# Designing a minibinder against a DNA ligase D phosphoesterase domain

The target is a bacterial protein containing a DNA ligase D 3'-phosphoesterase domain. Its binding site combines strands and loops, with hydrophobic side chains alongside lysines and uncharged polar residues.

Target sequence: MNKHLRFVVHEHHATSLHWDFRLEMPEDSNDSTSTMILKSWAVPKGPPEKPNEKRLAIQTPDHAIEYIDFEGEIEEGNYGAGKVTIWDNGNYELEKRTDTEYKFTLKGKRLTGSYALFHPKTFQNNQFLFIKHTDQ

The starting binder is a helical protein of 70 residues that meets the site mainly through its first helix.

Starting sequence: DLDREILKKAQDTYEDIMVAIYDLNEALEEPEKLSKREQRRIRKALKILYRMRDIYEELIQYYEDKIARQ

Backbone model:
């Protein structure tokens, strides 16, 4: 049942302010009973908010699903040190998932409508475009 | 401070470069909308953008490392 998946956008006040976009989904795309994880991307300028807006998103390691509700400070010397707050969250519907493309509809407080994360062939392996579609 | 300001500006510019690379490659995938001259001009622009991409990747890495050592 993929239609009641959750997403979160963490605002991260580290050395450089950035946003982390995370999608709850099964770890194995071919096995819906596999461990649920948070697929994650760092978004230096934040998620797209205007139709047809494109943002660079850097895929980062998967996170445990318990991290979805996290807010707090990560101490100096640890990976991702700094203050983390929830900027947006809600449910989402996963419409397409491949290694290079995710299509989904967000139902957040700030982010609503149809979106995609897409890895162009000309980008480095962890680089995606985060795109908001015009249907909003 | 200045180092963080330079890093942020470099990251903003890098995003613009990467979006431009994507948009121009998308245009080349619809050749019926372009003359051969336009295709040639787009390919020249892409060569410049790829060089800028490499420069900005190095600049970003340099300032990330510099800030991390502070």
């Amino acid at each position: 049942m993929n239609k009641h998946l959750r997403f979160v956008v963490h605002e991260h006040h580290a050395t450089s302010l950035h946003w982390d976009f995370r999608l709850e989904m099964p770890e194995d795309s071919n096995d819906s009973t596999s461990t649920m994880i948070l697929k994650s991307w760092a978004v230096p300028k934040g998620p797209p908010e205007k139709p047809n807006e494109k943002r660079l998103a850097i895929q980062t390691p998967d996170h445990a699903i318990e991290y979805i509700d996290f807010e707090g400070e990560i101490e100096e010397g640890n990976y991702g040190a700094g203050k983390v707050t929830i900027w947006d969250n809600g449910n989402y519907e996963l419409e397409k998932r491949t290694d290079t493309e995710y299509k989904f509809t967000l139902k957040g407080k700030r982010l609503t409508g149809s979106y995609a994360l897409f890895h162009p062939k000309t980008f480095q392996n962890n680089q995606f475009l985060f795109i908001k579609h015009t249907d909003q | 401070d200045l180092d963080r300001e330079i890093l942020k500006k470099a990251q903003d510019t890098y995003e613009d470069i990467m979006v431009a690379i994507y948009d121009l490659n998308e245009a080349l995938e619809e050749p019926e909308k372009l003359s051969k001259r336009e295709q040639r001009r787009i390919r020249k622009a892409l060569k410049i953008l790829y060089r800028m991409r490499d420069i900005y990747e190095e600049l970003i890495q340099y300032y990330e490392d510099k800030i991390a050592r502070q």

All structures and outcomes described here come from computation, and none has been measured in an experiment. Each variant makes substitutions in the binder and is compared with the baseline, the best design up to that point.

## Q11L and E15V

Combining Q11L and E15V in helix 1 is predicted to be beneficial. Binder E15 forms a salt bridge with target K45 and a hydrogen bond to the backbone of target L56. Valine gives up both and rests against target P44, K45 and L56, while binder M18 gains contact with that same leucine. Position 11 only grazes target S16, before and after.

Compact nonpolar packing may suit this spot better than a charged group, although the two substitutions cannot be judged separately. This variant becomes the baseline.

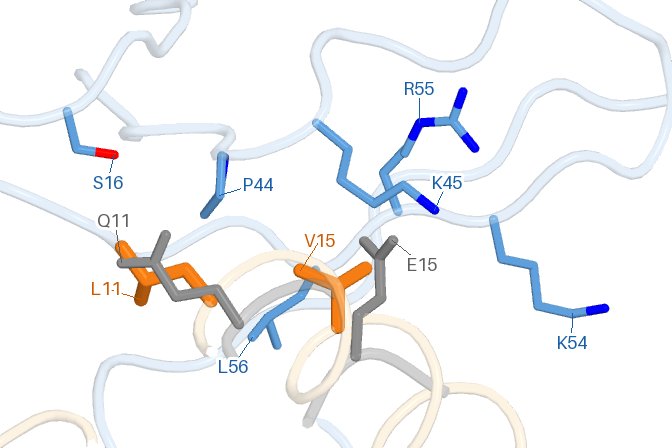
E15V and Q11L with target S16, P44, K45 and L56, showing old side chains in gray, new ones in orange and target residues in blue. Throughout, dashed lines are the polar contacts of just the one model drawn; some don't hold up in repeat predictions, and the text doesn't count them.

## K8R

With K8R in helix 1, the modelled interaction gets weaker. The lysine brushes target L17, whereas arginine finds no lasting partner, and binder V15 loses contact with target P44. Since the charge is unchanged, the bulkier end of arginine may be responsible. K8 stays.

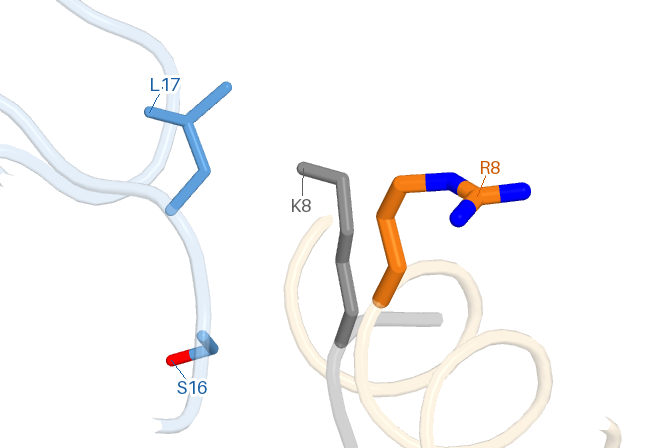
K8R with target S16 and L17.

## D23A and R53Y

The calculation strongly disfavors D23A with R53Y, and the pair is dropped. In the baseline, D23 in helix 1 forms a salt bridge with target K54, while R53 in helix 2 only skims target T122. The variant cannot be placed reliably on the target. Losing the charge pair is a plausible cause, but the new tyrosine may contribute.

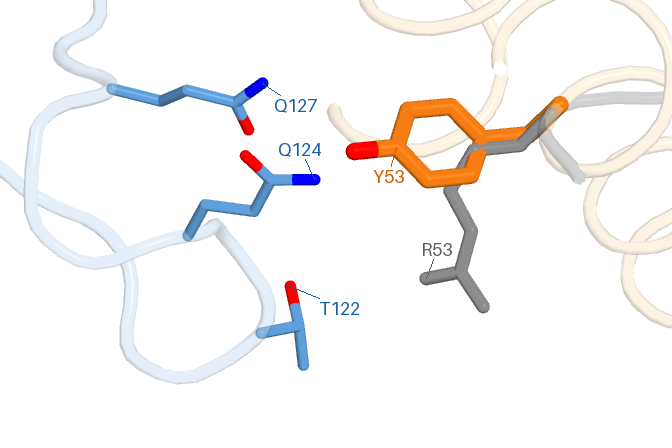
R53Y laid onto the earlier design's pose, with target T122, Q124 and Q127.

## L11T and Y14Q

Together, L11T and Y14Q in helix 1 are predicted to diminish binding. Threonine trades a glancing contact with target S16 for packing against target P44. Glutamine still meets target L56 but lacks the tyrosine's hydrogen bond to target Q127. The rigid ring may be useful because it both covers the leucine and positions a hydroxyl. Neither substitution is kept.

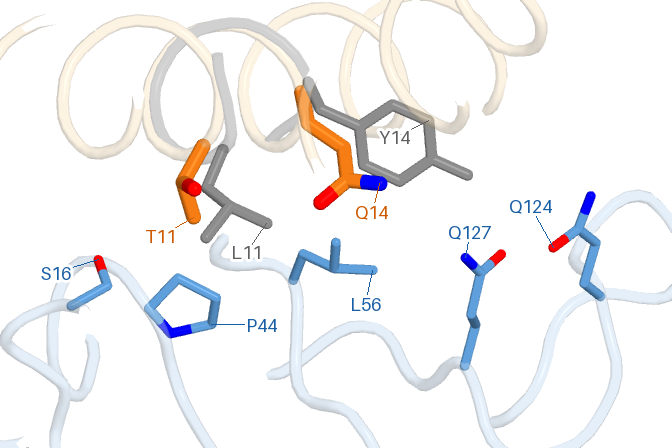
Y14Q and L11T with target S16, P44, L56 and Q127.

## Y22E

Y22E, in helix 1, is predicted to be very harmful. The tyrosine lies against target K54, F118, P120, F123 and L129, a largely hydrophobic patch. With glutamate, no dependable binding arrangement emerges. A carboxylate is costly to bury and probably cannot replace the ring's broad surface, even with a lysine nearby. Y22 stays.

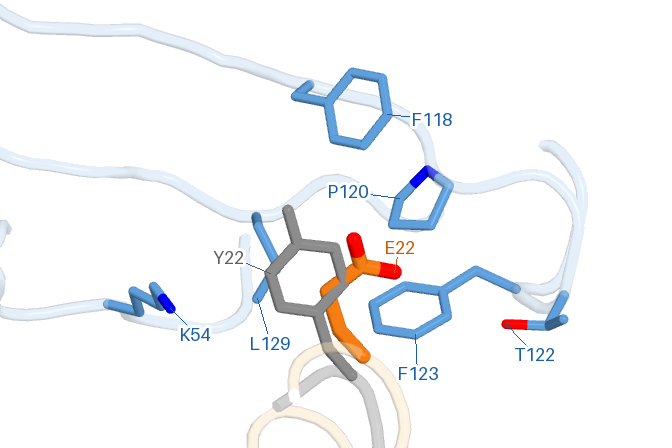
Y22E with target K54, F118, P120, F123 and L129.

## V15A

V15A is predicted to boost binding. Alanine keeps this helix 1 position against target K45 and L56 while giving up target P44. The contacts alone do not explain the gain, but a methyl group may fit more easily here, and alanine generally suits a helix better than branched valine does. The baseline now carries A15.

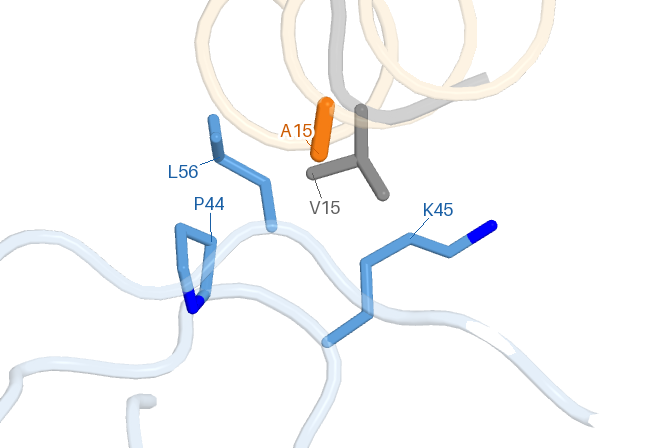
V15A with target P44, K45 and L56.

## A15W and D16W

Introducing A15W and D16W is predicted to be severely deleterious. These helix 1 neighbors both touch target K45 in the baseline, with D16 forming a salt bridge to it. The variant has no trustworthy placement. The large rings may crowd the interface, and the acidic partner for the lysine is gone as well. Both are discarded.

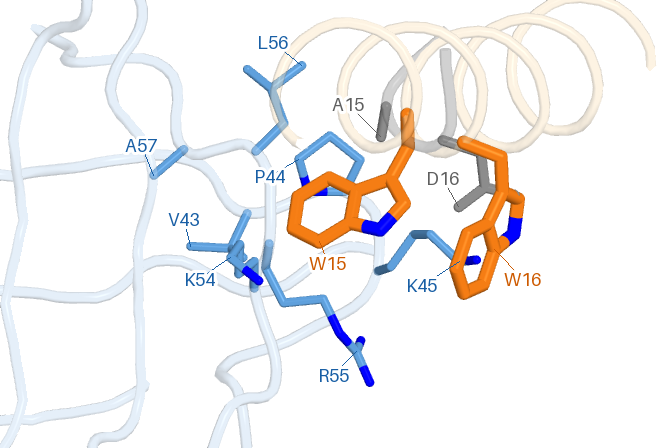
A15W and D16W laid onto the earlier design's pose, with target P44, K45, R55 and L56.

## K8S

K8S is predicted to be roughly neutral. In this baseline the lysine leans on target L17. Serine meets target S16 instead, and binder D12 gains a salt bridge with target K45. These changes may offset one another, and the baseline retains K8.

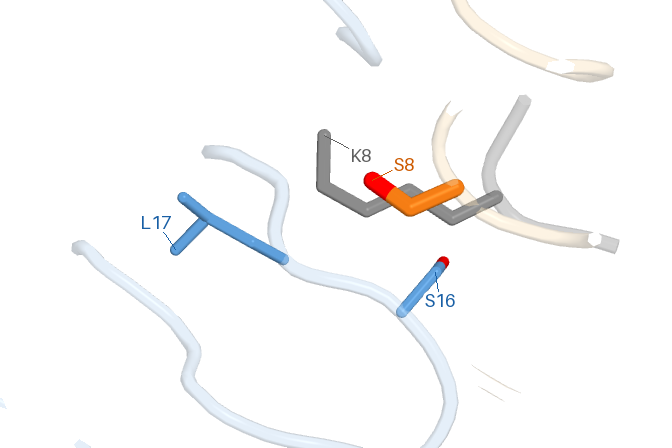
K8S with target S16 and L17.

## A15W and E57D

Pairing A15W with E57D is heavily disfavored by the calculation. Baseline A15 sits against target K45 and L56, whereas E57 in helix 2 scarcely reaches target Q124. Again the binder's placement is uncertain. Tryptophan at position 15 is the likelier culprit, since both variants containing it fare badly, but it is not tested alone. The baseline stands.

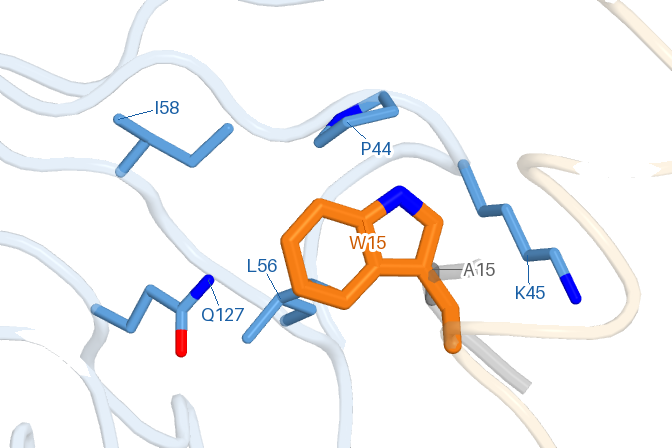
A15W with target P44, K45, L56, I58 and Q127.

## R4I, M18F and Y22W

The modelled interaction gets much weaker with R4I, M18F and Y22W, all in helix 1. Position 4 still touches target T15. Phenylalanine keeps methionine's contacts with target L56 and F123 and adds target Q127. Tryptophan covers most of the tyrosine's patch but loses target F123.

Enlarging nearby side chains together may spoil their fit around that phenylalanine. A new salt bridge from binder D12 to target K45 does not rescue the variant, which is set aside.

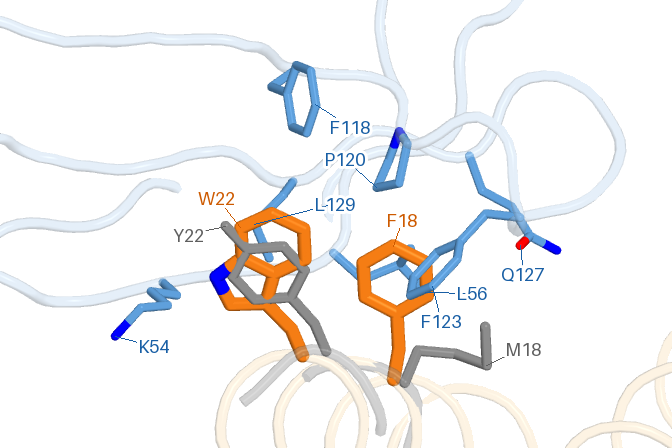
Y22W and M18F with target L56, F118, P120, F123, Q127 and L129.

## Y22Q

On its own, Y22Q is predicted to diminish binding sharply. Glutamine reaches target P120, F123 and L129 but loses target K54 and F118. Because glutamine is uncharged, charge alone is unlikely to explain the earlier glutamate result. Both outcomes suggest that this patch needs the tyrosine's aromatic surface, and Y22 remains.

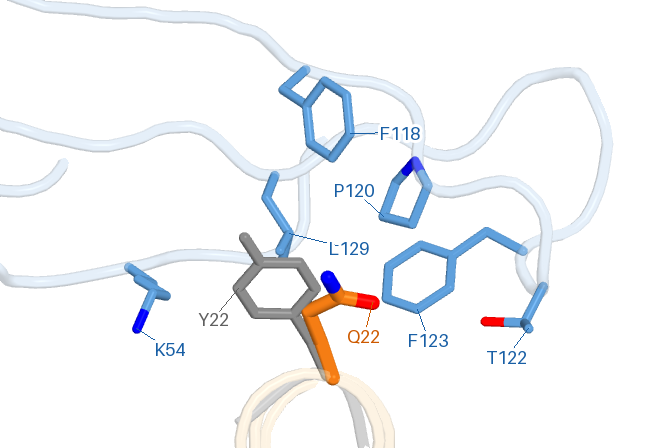
Y22Q with target K54, F118, P120, F123 and L129.

## R4H, A15Q and D16Y

The helix 1 combination R4H, A15Q and D16Y is predicted to be highly deleterious. Histidine preserves contact with target T15. Glutamine keeps alanine's partners and adds a hydrogen bond to the backbone of target L56, while tyrosine touches target K45 without aspartate's salt bridge. Extra bulk at position 15, lost charge at 16, or both may outweigh the new bond. None is carried forward.

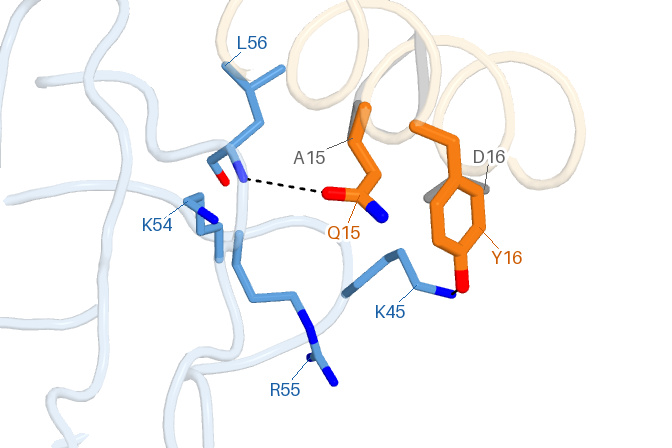
A15Q and D16Y with target K45, K54, R55 and L56.

## E5K, A10L and L11Q

With E5K, A10L and L11Q in helix 1, the modelled interaction gets stronger. Positions 5 and 10 have no persistent target contact before or after. Position 11 returns to its original glutamine, exchanging a faint touch on target P44 for a hydrogen bond to target S16. In this design, binder K8 also hydrogen bonds to the backbone of target L17 and P44.

These polar contacts may explain the gain, though K5 and L10 could act indirectly through the helix. All three substitutions enter the baseline.

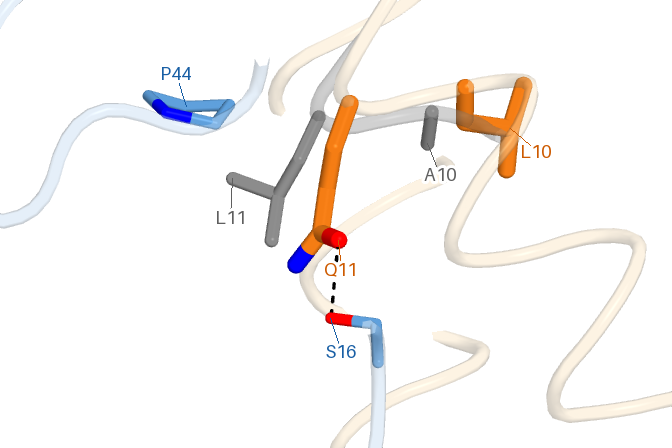
L11Q and A10L with target S16 and P44.

## K8N, D12Y and Y50F

The calculation disfavors the combination of K8N, D12Y and Y50F. In helix 1, the shorter asparagine hydrogen bonds to target S16 and the backbone of target T15, replacing lysine's bonds to target L17 and P44. Position 12 still rests on target K45, while position 50 in helix 2 loses a marginal contact with target T122.

Binder Q11 also loses its bond to target S16, and binder I67 leaves target T15. Disturbing this network may account for the decline. The baseline is unchanged.

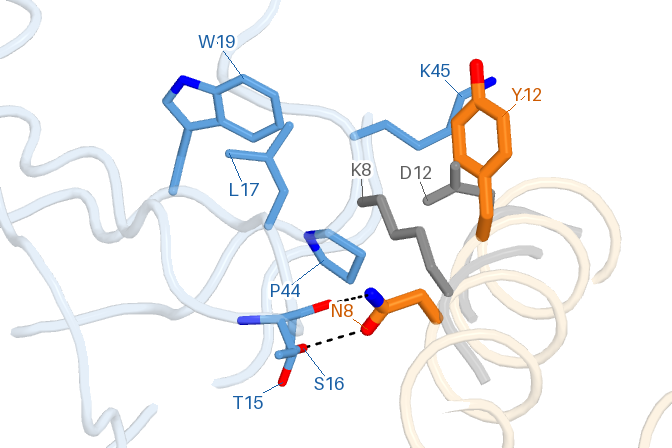
K8N and D12Y with target T15, S16, L17, P44 and K45.

## A27K

A27K is predicted to be harmless, with no clear benefit. Neither side chain at this helix 1 position engages the target consistently, which probably explains why the added charge matters little. A27 stays.

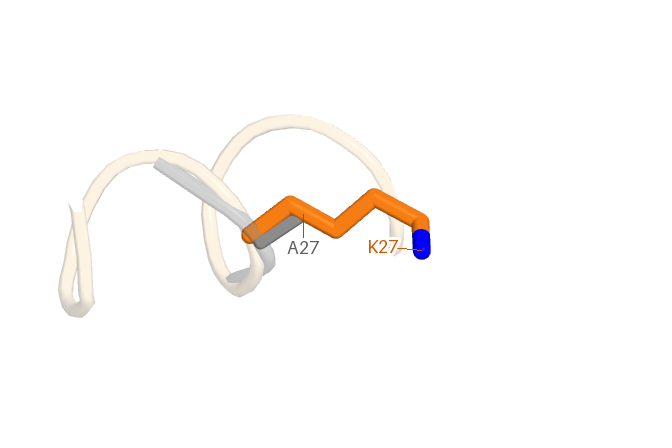
A27K, with no target residue near enough to be drawn.

## K8I and D23L

K8I with D23L, both in helix 1, is predicted to be very harmful. Isoleucine touches target S16, but its side chain cannot make lysine's hydrogen bonds. Leucine meets target K54 without aspartate's salt bridge. Binder Q11 and I67 again lose their contacts, although binder D12 gains a salt bridge with target K45. Nonpolar contact appears to be a poor replacement at one or both positions, so neither substitution is kept.

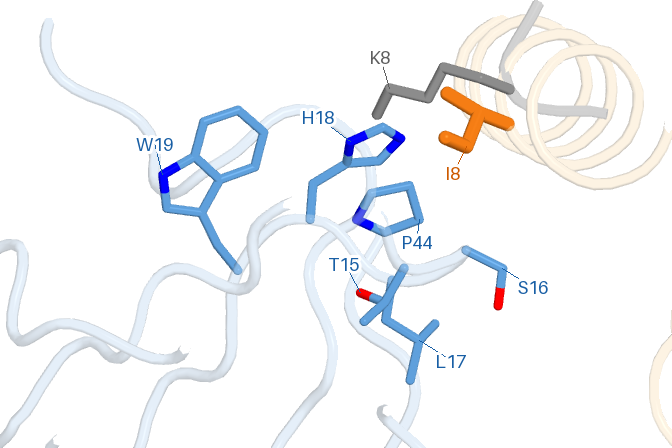
K8I with target T15, S16, L17 and P44.

## The final design and what the target wants

The best design is the variant made by E5K, A10L and L11Q. It differs from the start by E5K, A10L and E15A, and the calculation favors it over the start by a wide margin.

Final sequence: DLDRKILKKLQDTYADIMVAIYDLNEALEEPEKLSKREQRRIRKALKILYRMRDIYEELIQYYEDKIARQ

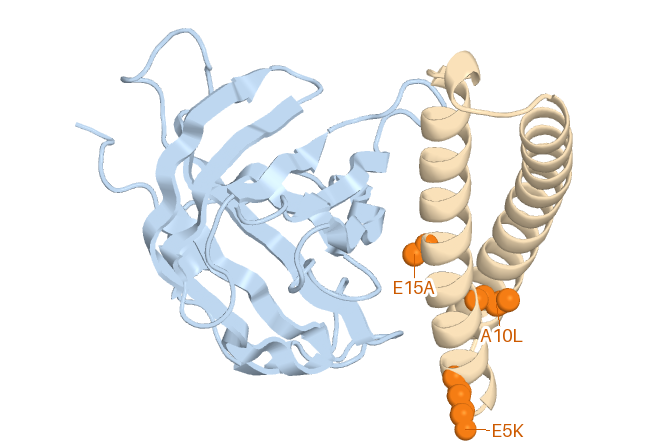
The final complex, with the target in pale blue, the binder in pale orange and side chains that differ from the start as orange spheres.

The predictions favor an interface carried by binder helix 1, with a closely fitted nonpolar center. Single substitutions support tyrosine at position 22, against target F118, P120, F123 and L129, and small alanine at position 15, against target K45 and L56. Binder Y14, M18 and V19 complete this surface.

Around that center, the predictions favor polar partners, though the evidence comes mostly from combined substitutions. Binder D16 and D23 supply acids for target K45 and K54, while binder K8 and Q11 offer hydrogen bonds around target S16, L17 and P44. Helix 2 adds contacts through E57 and I67.

The predictions argue against replacing the ring at binder position 22 with a flexible polar side chain, adding bulk at 15, enlarging 18 and 22 together, or removing the acids that face the target's lysines.